# Mutating a minibinder against an oxygen-insensitive NADPH nitroreductase

The target is an oxygen-insensitive NADPH nitroreductase from the Terrabacteria group.

Target sequence: MNTPVIETLNNRVTIRTYQDKPVSDEMVQAILSAARRSPTSSNMQTYSIVVVRDPETKKQLAVLAGNQRHVEECPVFFAFCADLHRLEQACALHGETLVKSLETTLVATVDAALVGMSAQTAVESLGLGAVMIGGMRNHPAEVAELLGLPSGVYVVFGMCVGWPDPASLPAQKPRLPEELVIHHERYDDRDPTPLVQQYDAALAAHYNAQGNNQHTAAWSGPIAQRLNGKIRPFLRPTLEKLGFAFD

Starting binder sequence: GNFRLYDSDLDEEEKEEIKKEALELVEEYKEKLEKTLKNEEKKEKGIEALDFFYDSLINFGEYPPDPDDDDYQEFDEESYRRLFEYYLSQ

Predicted structure:
């Protein structure tokens, strides 16, 4: 069964190379109007979006996100923020205080992610390309200062948006076998080894077919090495300083 | 220069030399921040960022960077310099 939306999702690839062609304000408005229709927890709409076009701001974002050149080079960048600040203001209108907790941090982060994926679908439906930028969490306080975010707001991830460069279109990456990620009625905690080995081989073949010599590694080995140590070890205390709770 | 630990031609001695060069650069930039910045909080953030960038090289640098990864990070002298310059301008 196929619809225009299902086809858009089935055909998506991440785009990191863009034409020197602007994304109009009309297009940005259409994308973000569609993104605002995203469902959120209890309709709380615990997100904000910062639209960044300024070249110097994008350059600094790129530096903070691991020197990712496409952040600097994209025509427009969106920062998808978890936003408890607006809810604090809403509570104050009724003489109440927002009690911060792990739950409110999770709700705001999830709301931002849902809106971000809705925006990416809209971007791709217009013939534009995008990439999400998790590196916004490398230095969240510096990103917050750069974007003027008040306490209770942090960037969950960014998104570069632009017209795909037709000379640099990537092939679509394979995904994990369905049996590992889709379960019926109950979680099936099977021995994953055969299916993981199958995916390792598929991912290696994908990169080798591209002629991309930086991607001969399998999936499971690099993931295990990445997760063997702490990732972003200062993230929790930084987000606490930015007005989020984890209790 | 670049601090590529994933080059298939490198032996372990060559990898250790690259790590040493990257550490020397990080320590040089940290000393410049110590000497130049007066605000203790901004100085501490810059030092932590440079240490974290070096730790990322040590922990993840032996895998080729995947530009499809939303956490992609470039490990070269330019990236260290741009991070240093960011904190110096604070």
């Amino acid at each position: 069964m196929n619809t225009p939306v299902i086809e858009t999702l089935n055909n998506r690839v991440t785009i990191r190379t863009y034409q020197d062609k602007p994304v109009s304000d009309e297009m940005v408005q259409a994308i973000l109007s569609a993104a605002r229709r995203s469902p959120t927890s209890s309709n709380m709409q615990t997100y904000s979006i910062v639209v960044v076009r300024d070249p110097e701001t994008k350059k600094q974002l790129a530096v903070l996100a691991g020197n990712q050149r496409h952040v600097e080079e994209c025509p427009v960048f969106f920062a998808f923020c978890a936003d408890l600040h607006r809810l604090e203001q809403a509570c104050a209108l009724h003489g109440e205080t927002l009690v911060k907790s792990l739950e409110t941090t999770l709700v705001a982060t999830v709301d931002a992610a849902l809106v971000g994926m809705s925006a990416q679908t809209a971007v791709e439906s217009l013939g534009l390309g995008a990439v999400m930028i998790g590196g916004m969490r490398n230095h969240p306080a510096e990103v917050a200062e750069l974007l003027g975010l008040p306490s209770g707001v942090y960037v969950v991830f960014g998104m570069c948006v632009g017209w795909p460069d037709p000379a640099s279109l990537p092939a679509q990456k394979p995904r994990l076998p369905e049996e590992l990620v889709i379960h019926h009625e109950r979680y099936d905690d099977r021995d994953p080894t055969p299916l993981v080995q199958q995916y390792d081989a598929a991912l290696a073949a994908h990169y080798n077919a591209q002629g991309n010599n930086q991607h001969t590694a399998a999936w499971s080995g690099p993931i295990a090495q990445r997760l063997n140590g702490k990732i972003r070890p200062f993230l929790r205390p930084t987000l606490e300083k930015l007005g989020f709770a984890f209790d | 220069g670049n601090f590529r630990l994933y080059d298939s031609d490198l032996d372990e001695e060559e990898k250790e030399e690259i790590k040493k060069e990257a550490l020397e650069l990080v320590e040089e930039y940290k000393e410049k921040l110590e000497k130049t910045l007066k605000n203790e909080e901004k100085k501490e953030k810059g030092i932590e960022a440079l240490d974290f960038f070096y730790d990322s090289l040590i922990n993840f640098g032996e895998y080729p960077p995947d530009p499809d990864d939303d956490d992609y990070q470039e490990f070269d002298e330019e990236s260290y310099r741009r991070l240093f310059e960011y904190y110096l301008s604070q």

Nothing here is measured in a laboratory: every structure and every effect is a computed prediction.

## Round 1

The starting binder, our first baseline, receives glutamate in place of Tyr63 and methionine in place of Arg82. Tyr63, in a loop, rests on the target's Gly221, Pro222 and Gln225. Arg82, in helix 3, forms a salt bridge with target Glu72, hydrogen-bonds to Asn67 and touches Val63 and Lys59.

According to the prediction, the pair makes the binder far worse at holding the target. No reliable bound arrangement emerges, so new contacts cannot be read. Losing the aromatic packing, the salt bridge or both may be responsible. The baseline stands.

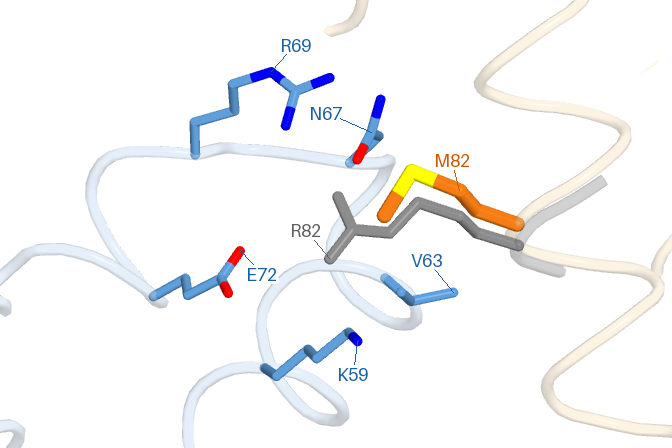
Methionine in place of Arg82, with the old side chain gray, the new one orange, and target Lys59, Val63, Asn67, Arg69 and Glu72 blue. These views use one predicted model apiece and draw its polar contacts as dashes; the text goes by what most predictions agree on, which may be fewer bonds.

## Round 2

Binder helix 2 takes lysine in place of Glu48 and leucine in place of Phe53. Neither original residue contacts the target consistently.

The pair is worth a look, because it improves predicted binding. Lys48 lies against target Phe234, and the binder's Phe52 gains contact with target His139. Lysine's long hydrocarbon stem may suit the aromatic ring, although Leu53 could contribute indirectly. Both mutations enter the baseline.

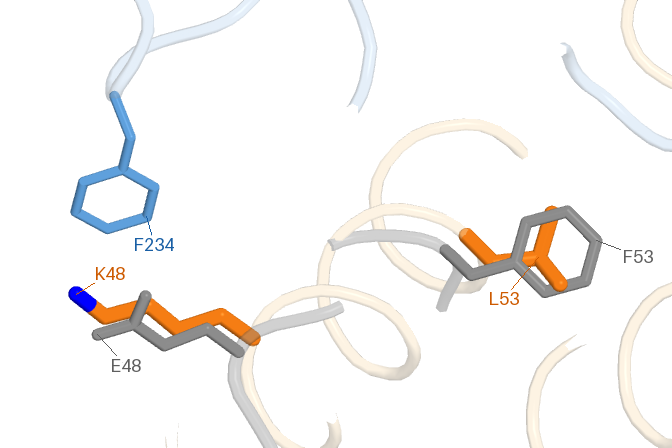
Lysine in place of Glu48 and leucine in place of Phe53, with target Phe234.

## Round 3

The binder loop takes histidine in place of Gln73, which touches target Gly66 and hydrogen-bonds to its backbone.

Predicted binding after this mutation is essentially unchanged. His73 keeps the packing without the hydrogen bond, suggesting that this bond contributes little. The baseline keeps glutamine.

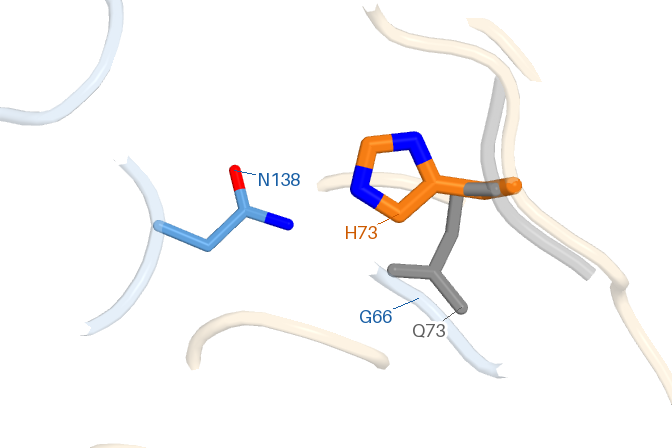
Histidine in place of Gln73, with target Gly66 and Asn138.

## Round 4

This round puts tyrosine in place of Asp70 and arginine in place of Glu78. In the loop, Asp70 lies against target Ile133 and Gly134 and makes backbone-to-backbone hydrogen bonds with Gly134 and Gly135. Glu78, in helix 3, only grazes target Asn67.

What the pair produces is weaker predicted binding. Tyr70 reaches target Met132, Phe157 and Arg137 but loses the Gly135 bond, while Arg78 sits near the target's similarly charged Arg69. Either disturbed backbone pairing or repulsion could outweigh the added contacts. Neither mutation is kept.

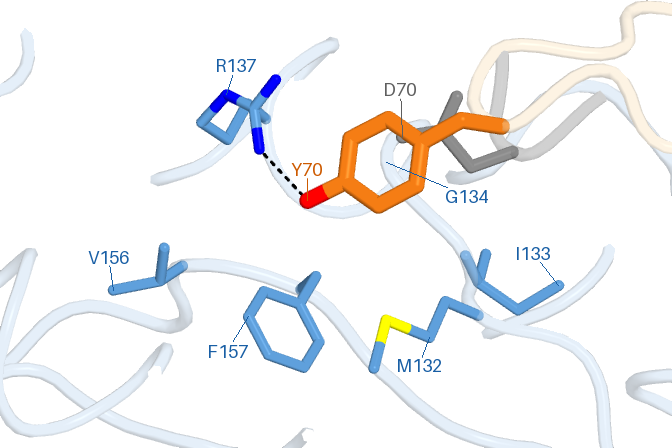
Tyrosine in place of Asp70, with target Met132, Ile133, Gly134, Arg137 and Phe157.

## Round 5

Helix 2 receives glutamine in place of Lys45, which just brushes target Ala141 and Glu142.

According to the prediction, this makes the binder better at holding the target. Gln45 settles against target Glu142, and the binder's Lys42 gains a salt bridge with target Glu145. The shorter, neutral side chain probably fits this spot better, leaving charge pairing to a lysine one turn away. Gln45 joins the baseline.

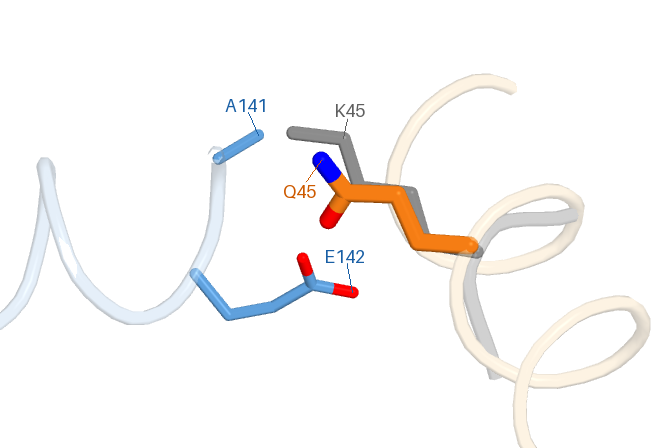
Glutamine in place of Lys45, with target Ala141 and Glu142.

## Round 6

The mutations are aspartate in place of Phe60 and glutamate in place of Asp70. Phe60, in helix 2, leans on target Arg226, while Asp70 pairs with the backbone of target Gly134 and Gly135.

The combination is instructive, because it hardly moves predicted binding. Asp60 still touches Arg226 and adds a salt bridge, perhaps compensating for the lost ring. Glu70 preserves the negative charge and both backbone bonds. The baseline stays as it is.

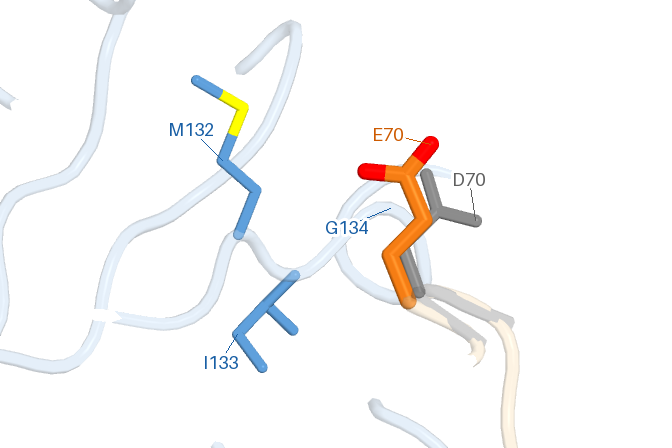
Glutamate in place of Asp70, with target Met132, Ile133 and Gly134.

## Round 7

The binder takes serine in place of Ala49 and aspartate in place of Pro64. Ala49, in helix 2, skims target His139, and the loop's Pro64 rests on target His215.

Binding after these mutations is predicted to be reduced. Ser49 hydrogen-bonds to His139, Asp64 scarcely reaches His215, and the binder's Phe52 shifts from target Asn138 and His139 to Pro233. One of the new polar groups may be poorly accommodated, but the contacts do not settle the cause. Both mutations are dropped.

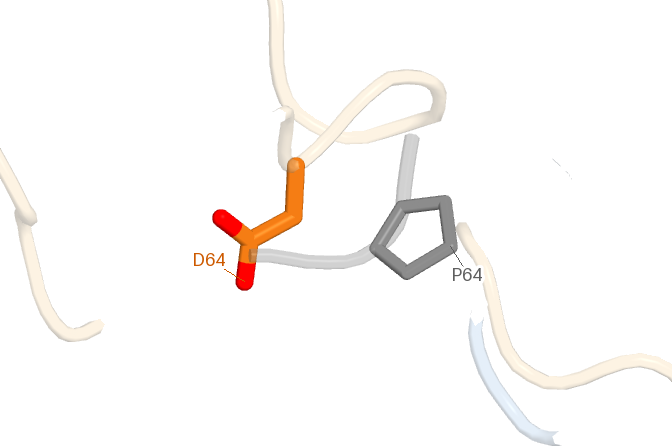
Aspartate in place of Pro64, with the old binder laid onto the new pose and no target residue close enough to draw.

## Round 8

Next come tyrosine in place of Phe52 and lysine in place of Glu74. Phe52, in helix 2, contacts target Asn138 and His139. The loop's Glu74 touches target Asn67 and shares a backbone hydrogen bond with Gly66.

What these mutations produce is roughly unaltered predicted binding. Tyr52 moves to target Pro233, and the binder's Asp70 loses its hold on target Gly134. Lys74 retains the Gly66 bond, plausibly because a backbone interaction can survive a side-chain charge reversal. Neither is adopted.

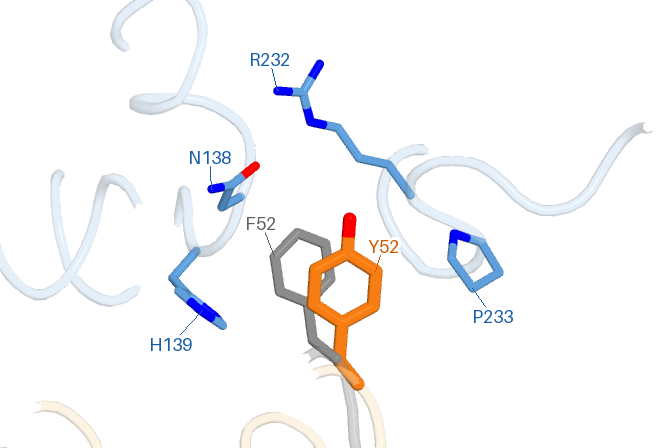
Tyrosine in place of Phe52, with target Asn138, His139, Arg232 and Pro233.

## Round 9

The loop receives aspartate in place of Glu62 and serine in place of Gln73. Glu62 has only marginal contact with target His215, whereas Gln73 touches and hydrogen-bonds to target Gly66.

According to the prediction, the binder is no better or worse at holding the target. Both shorter side chains make only glancing contacts, again suggesting that Gln73's hydrogen bond is dispensable. The baseline is retained.

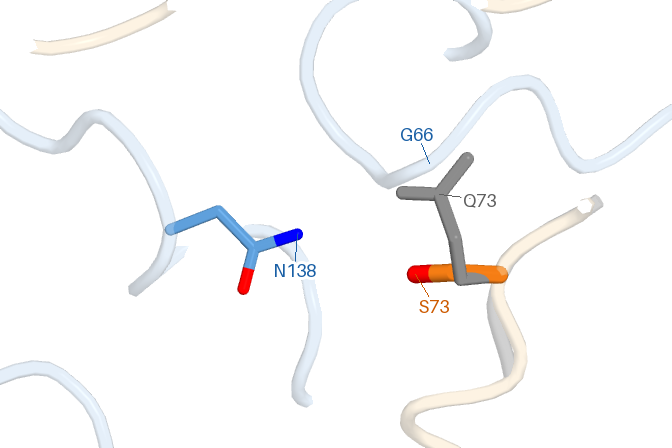
Serine in place of Gln73, with target Gly66 and Asn138.

## Round 10

This round puts arginine in place of Lys15 and tyrosine in place of Phe60. Lys15, in helix 1, has no lasting target contact, and Phe60 lies against target Arg226.

The pair deserves attention, because it improves predicted binding. Tyr60 stays on Arg226, while Arg15 remains unengaged. The binder's Asp70 and Arg82 gain packing against target Met132 and Asn67, respectively. Tyrosine's more polar ring may suit a neighbouring arginine, but neither mutation is tested alone. Both enter the baseline.

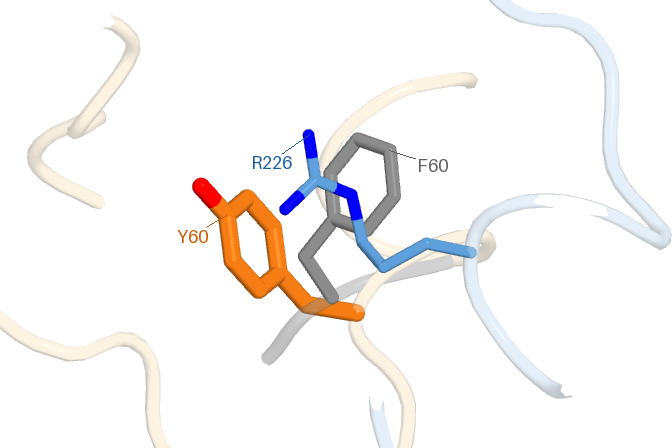
Tyrosine in place of Phe60, with target Arg226.

## Round 11

The mutations are serine in place of Tyr63 and lysine in place of Arg81. Tyr63 spans target Gly221, Pro222 and Gln225, while Arg81, in helix 3, has no regular partner on the target.

Predicted binding after the change is reduced. Ser63 reaches only Pro222, and Lys81 gains no contact. Serine is probably too small to cover this stretch of target helix. The baseline stands.

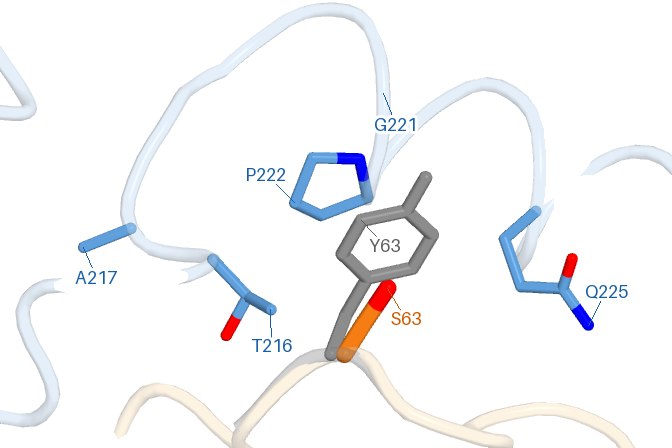
Serine in place of Tyr63, with target residues including Gly221, Pro222 and Gln225.

## Round 12

The binder takes glycine in place of Asp55 and leucine in place of Tyr63. Asp55, in helix 2, forms a salt bridge with target Lys230, and Tyr63 covers the patch just described.

What this produces is weaker predicted binding. The salt bridge disappears, and Leu63 touches target Pro222 and Gln225 but misses Gly221. The binder's Asn59 also loses a hydrogen bond to Gln225. Leucine may substitute poorly for a flat ring, though the lost bridge or glycine's tendency to loosen helices could matter as much. Neither mutation is kept.

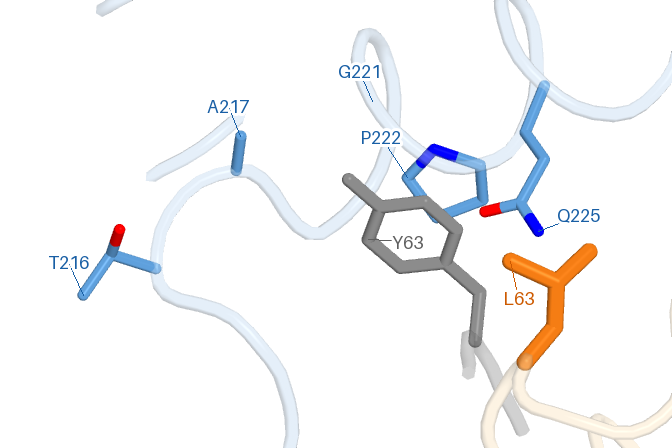
Leucine in place of Tyr63, with target residues including Gly221, Pro222 and Gln225.

## Round 13

Here the binder has asparagine in place of Asp70 and aspartate in place of Arg82. Asp70 lies along target Met132 to Gly135, making its two backbone bonds. Arg82 pairs with target Glu72 and contacts Val63 and Asn67.

According to the prediction, the binder becomes far worse at holding the target. Asn70 loses the Gly135 bond, as Tyr70 does in round 4. Asp82 still contacts Val63 and Asn67 but cannot pair with the negative Glu72. Either loss may matter, and both mutations are discarded.

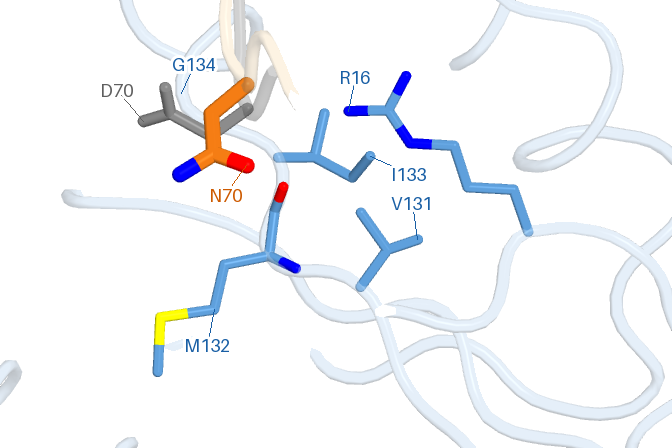
Asparagine in place of Asp70, with target Arg16, Val131, Met132, Ile133 and Gly134.

## Round 14

Helix 2 receives alanine in place of Glu44, which only grazes target Lys241.

The mutation is worth a look, because it leaves predicted binding about where it is. Ala44 makes no persistent contact, while the binder's Glu41 forms a salt bridge with Lys241. Position 44 therefore appears peripheral. The baseline keeps glutamate.

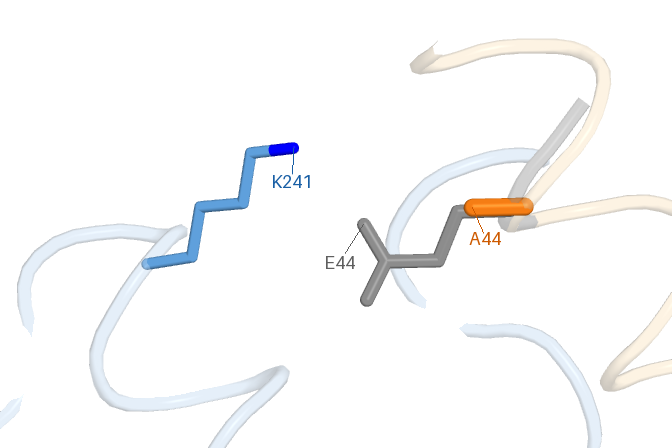
Alanine in place of Glu44, with target Lys241.

## Round 15

The loop takes leucine in place of Pro64 and glutamine in place of Asp66. Pro64 rests on target His215, while Asp66 forms a salt bridge with target Lys173 and hydrogen-bonds to Tyr207.

Predicted binding after these mutations is about the same. Both new residues merely brush the target, but the binder's Asp68 takes up the hydrogen bond to Tyr207, which may compensate. Neither mutation is carried forward.

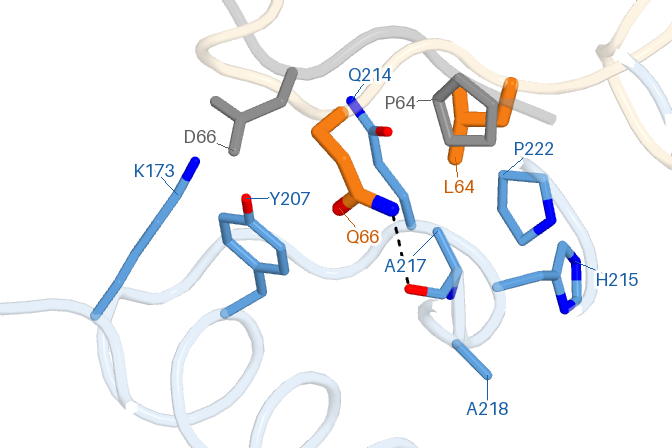
Leucine in place of Pro64 and glutamine in place of Asp66, with target residues including Lys173, Tyr207, Gln214 and His215.

## The best design and what the target favors

The best design is the baseline from round 10, carrying Arg15, Gln45, Lys48, Leu53 and Tyr60. It is predicted to bind far better than the start, with a confidently modelled interface.

Final binder sequence: GNFRLYDSDLDEEEREEIKKEALELVEEYKEKLEKTLKNEEKKEQGIKALDFLYDSLINYGEYPPDPDDDDYQEFDEESYRRLFEYYLSQ

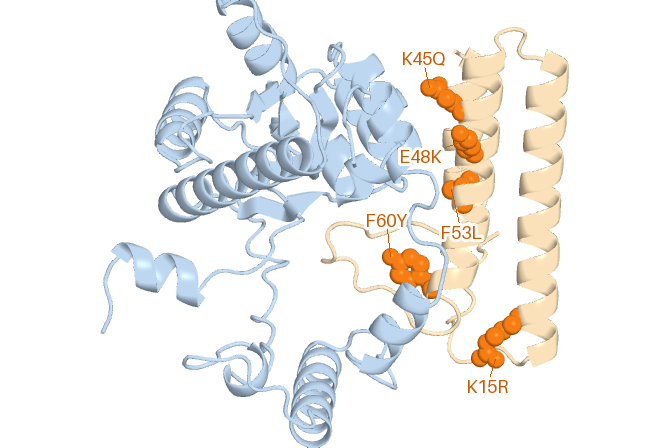
The whole final complex, with the target pale blue, the binder pale orange and the side chains that differ from the start as orange spheres.

The predictions favor a binder whose loop lies closely along the target, supported by two helices. In the loop, they favor tyrosine's broad ring at 63 over target Gly221, Pro222 and Gln225, and aspartate or glutamate at 70, preserving the backbone bond to target Gly135. The binder's acidic Asp68 and Asp71 meet target Arg16 and Arg226, though neither is tested by mutation.

In helix 2, the favored set is neutral glutamine at 45 against target Glu142, lysine at 48 against target Phe234, aspartate at 55 opposite target Lys230 and tyrosine at 60 against target Arg226. Only Gln45's benefit is isolated. In helix 3, arginine is favored at 82, opposite target Glu72: both of the largest predicted losses involve replacing it.

Binder positions 44, 62, 66, 73 and 74 tolerate the substitutions tried. The predictions argue against smaller side chains at 63, tyrosine or asparagine at 70, loss of the positive charge at 82, and serine at 49 combined with aspartate at 64, although each of these cautions rests on paired mutations.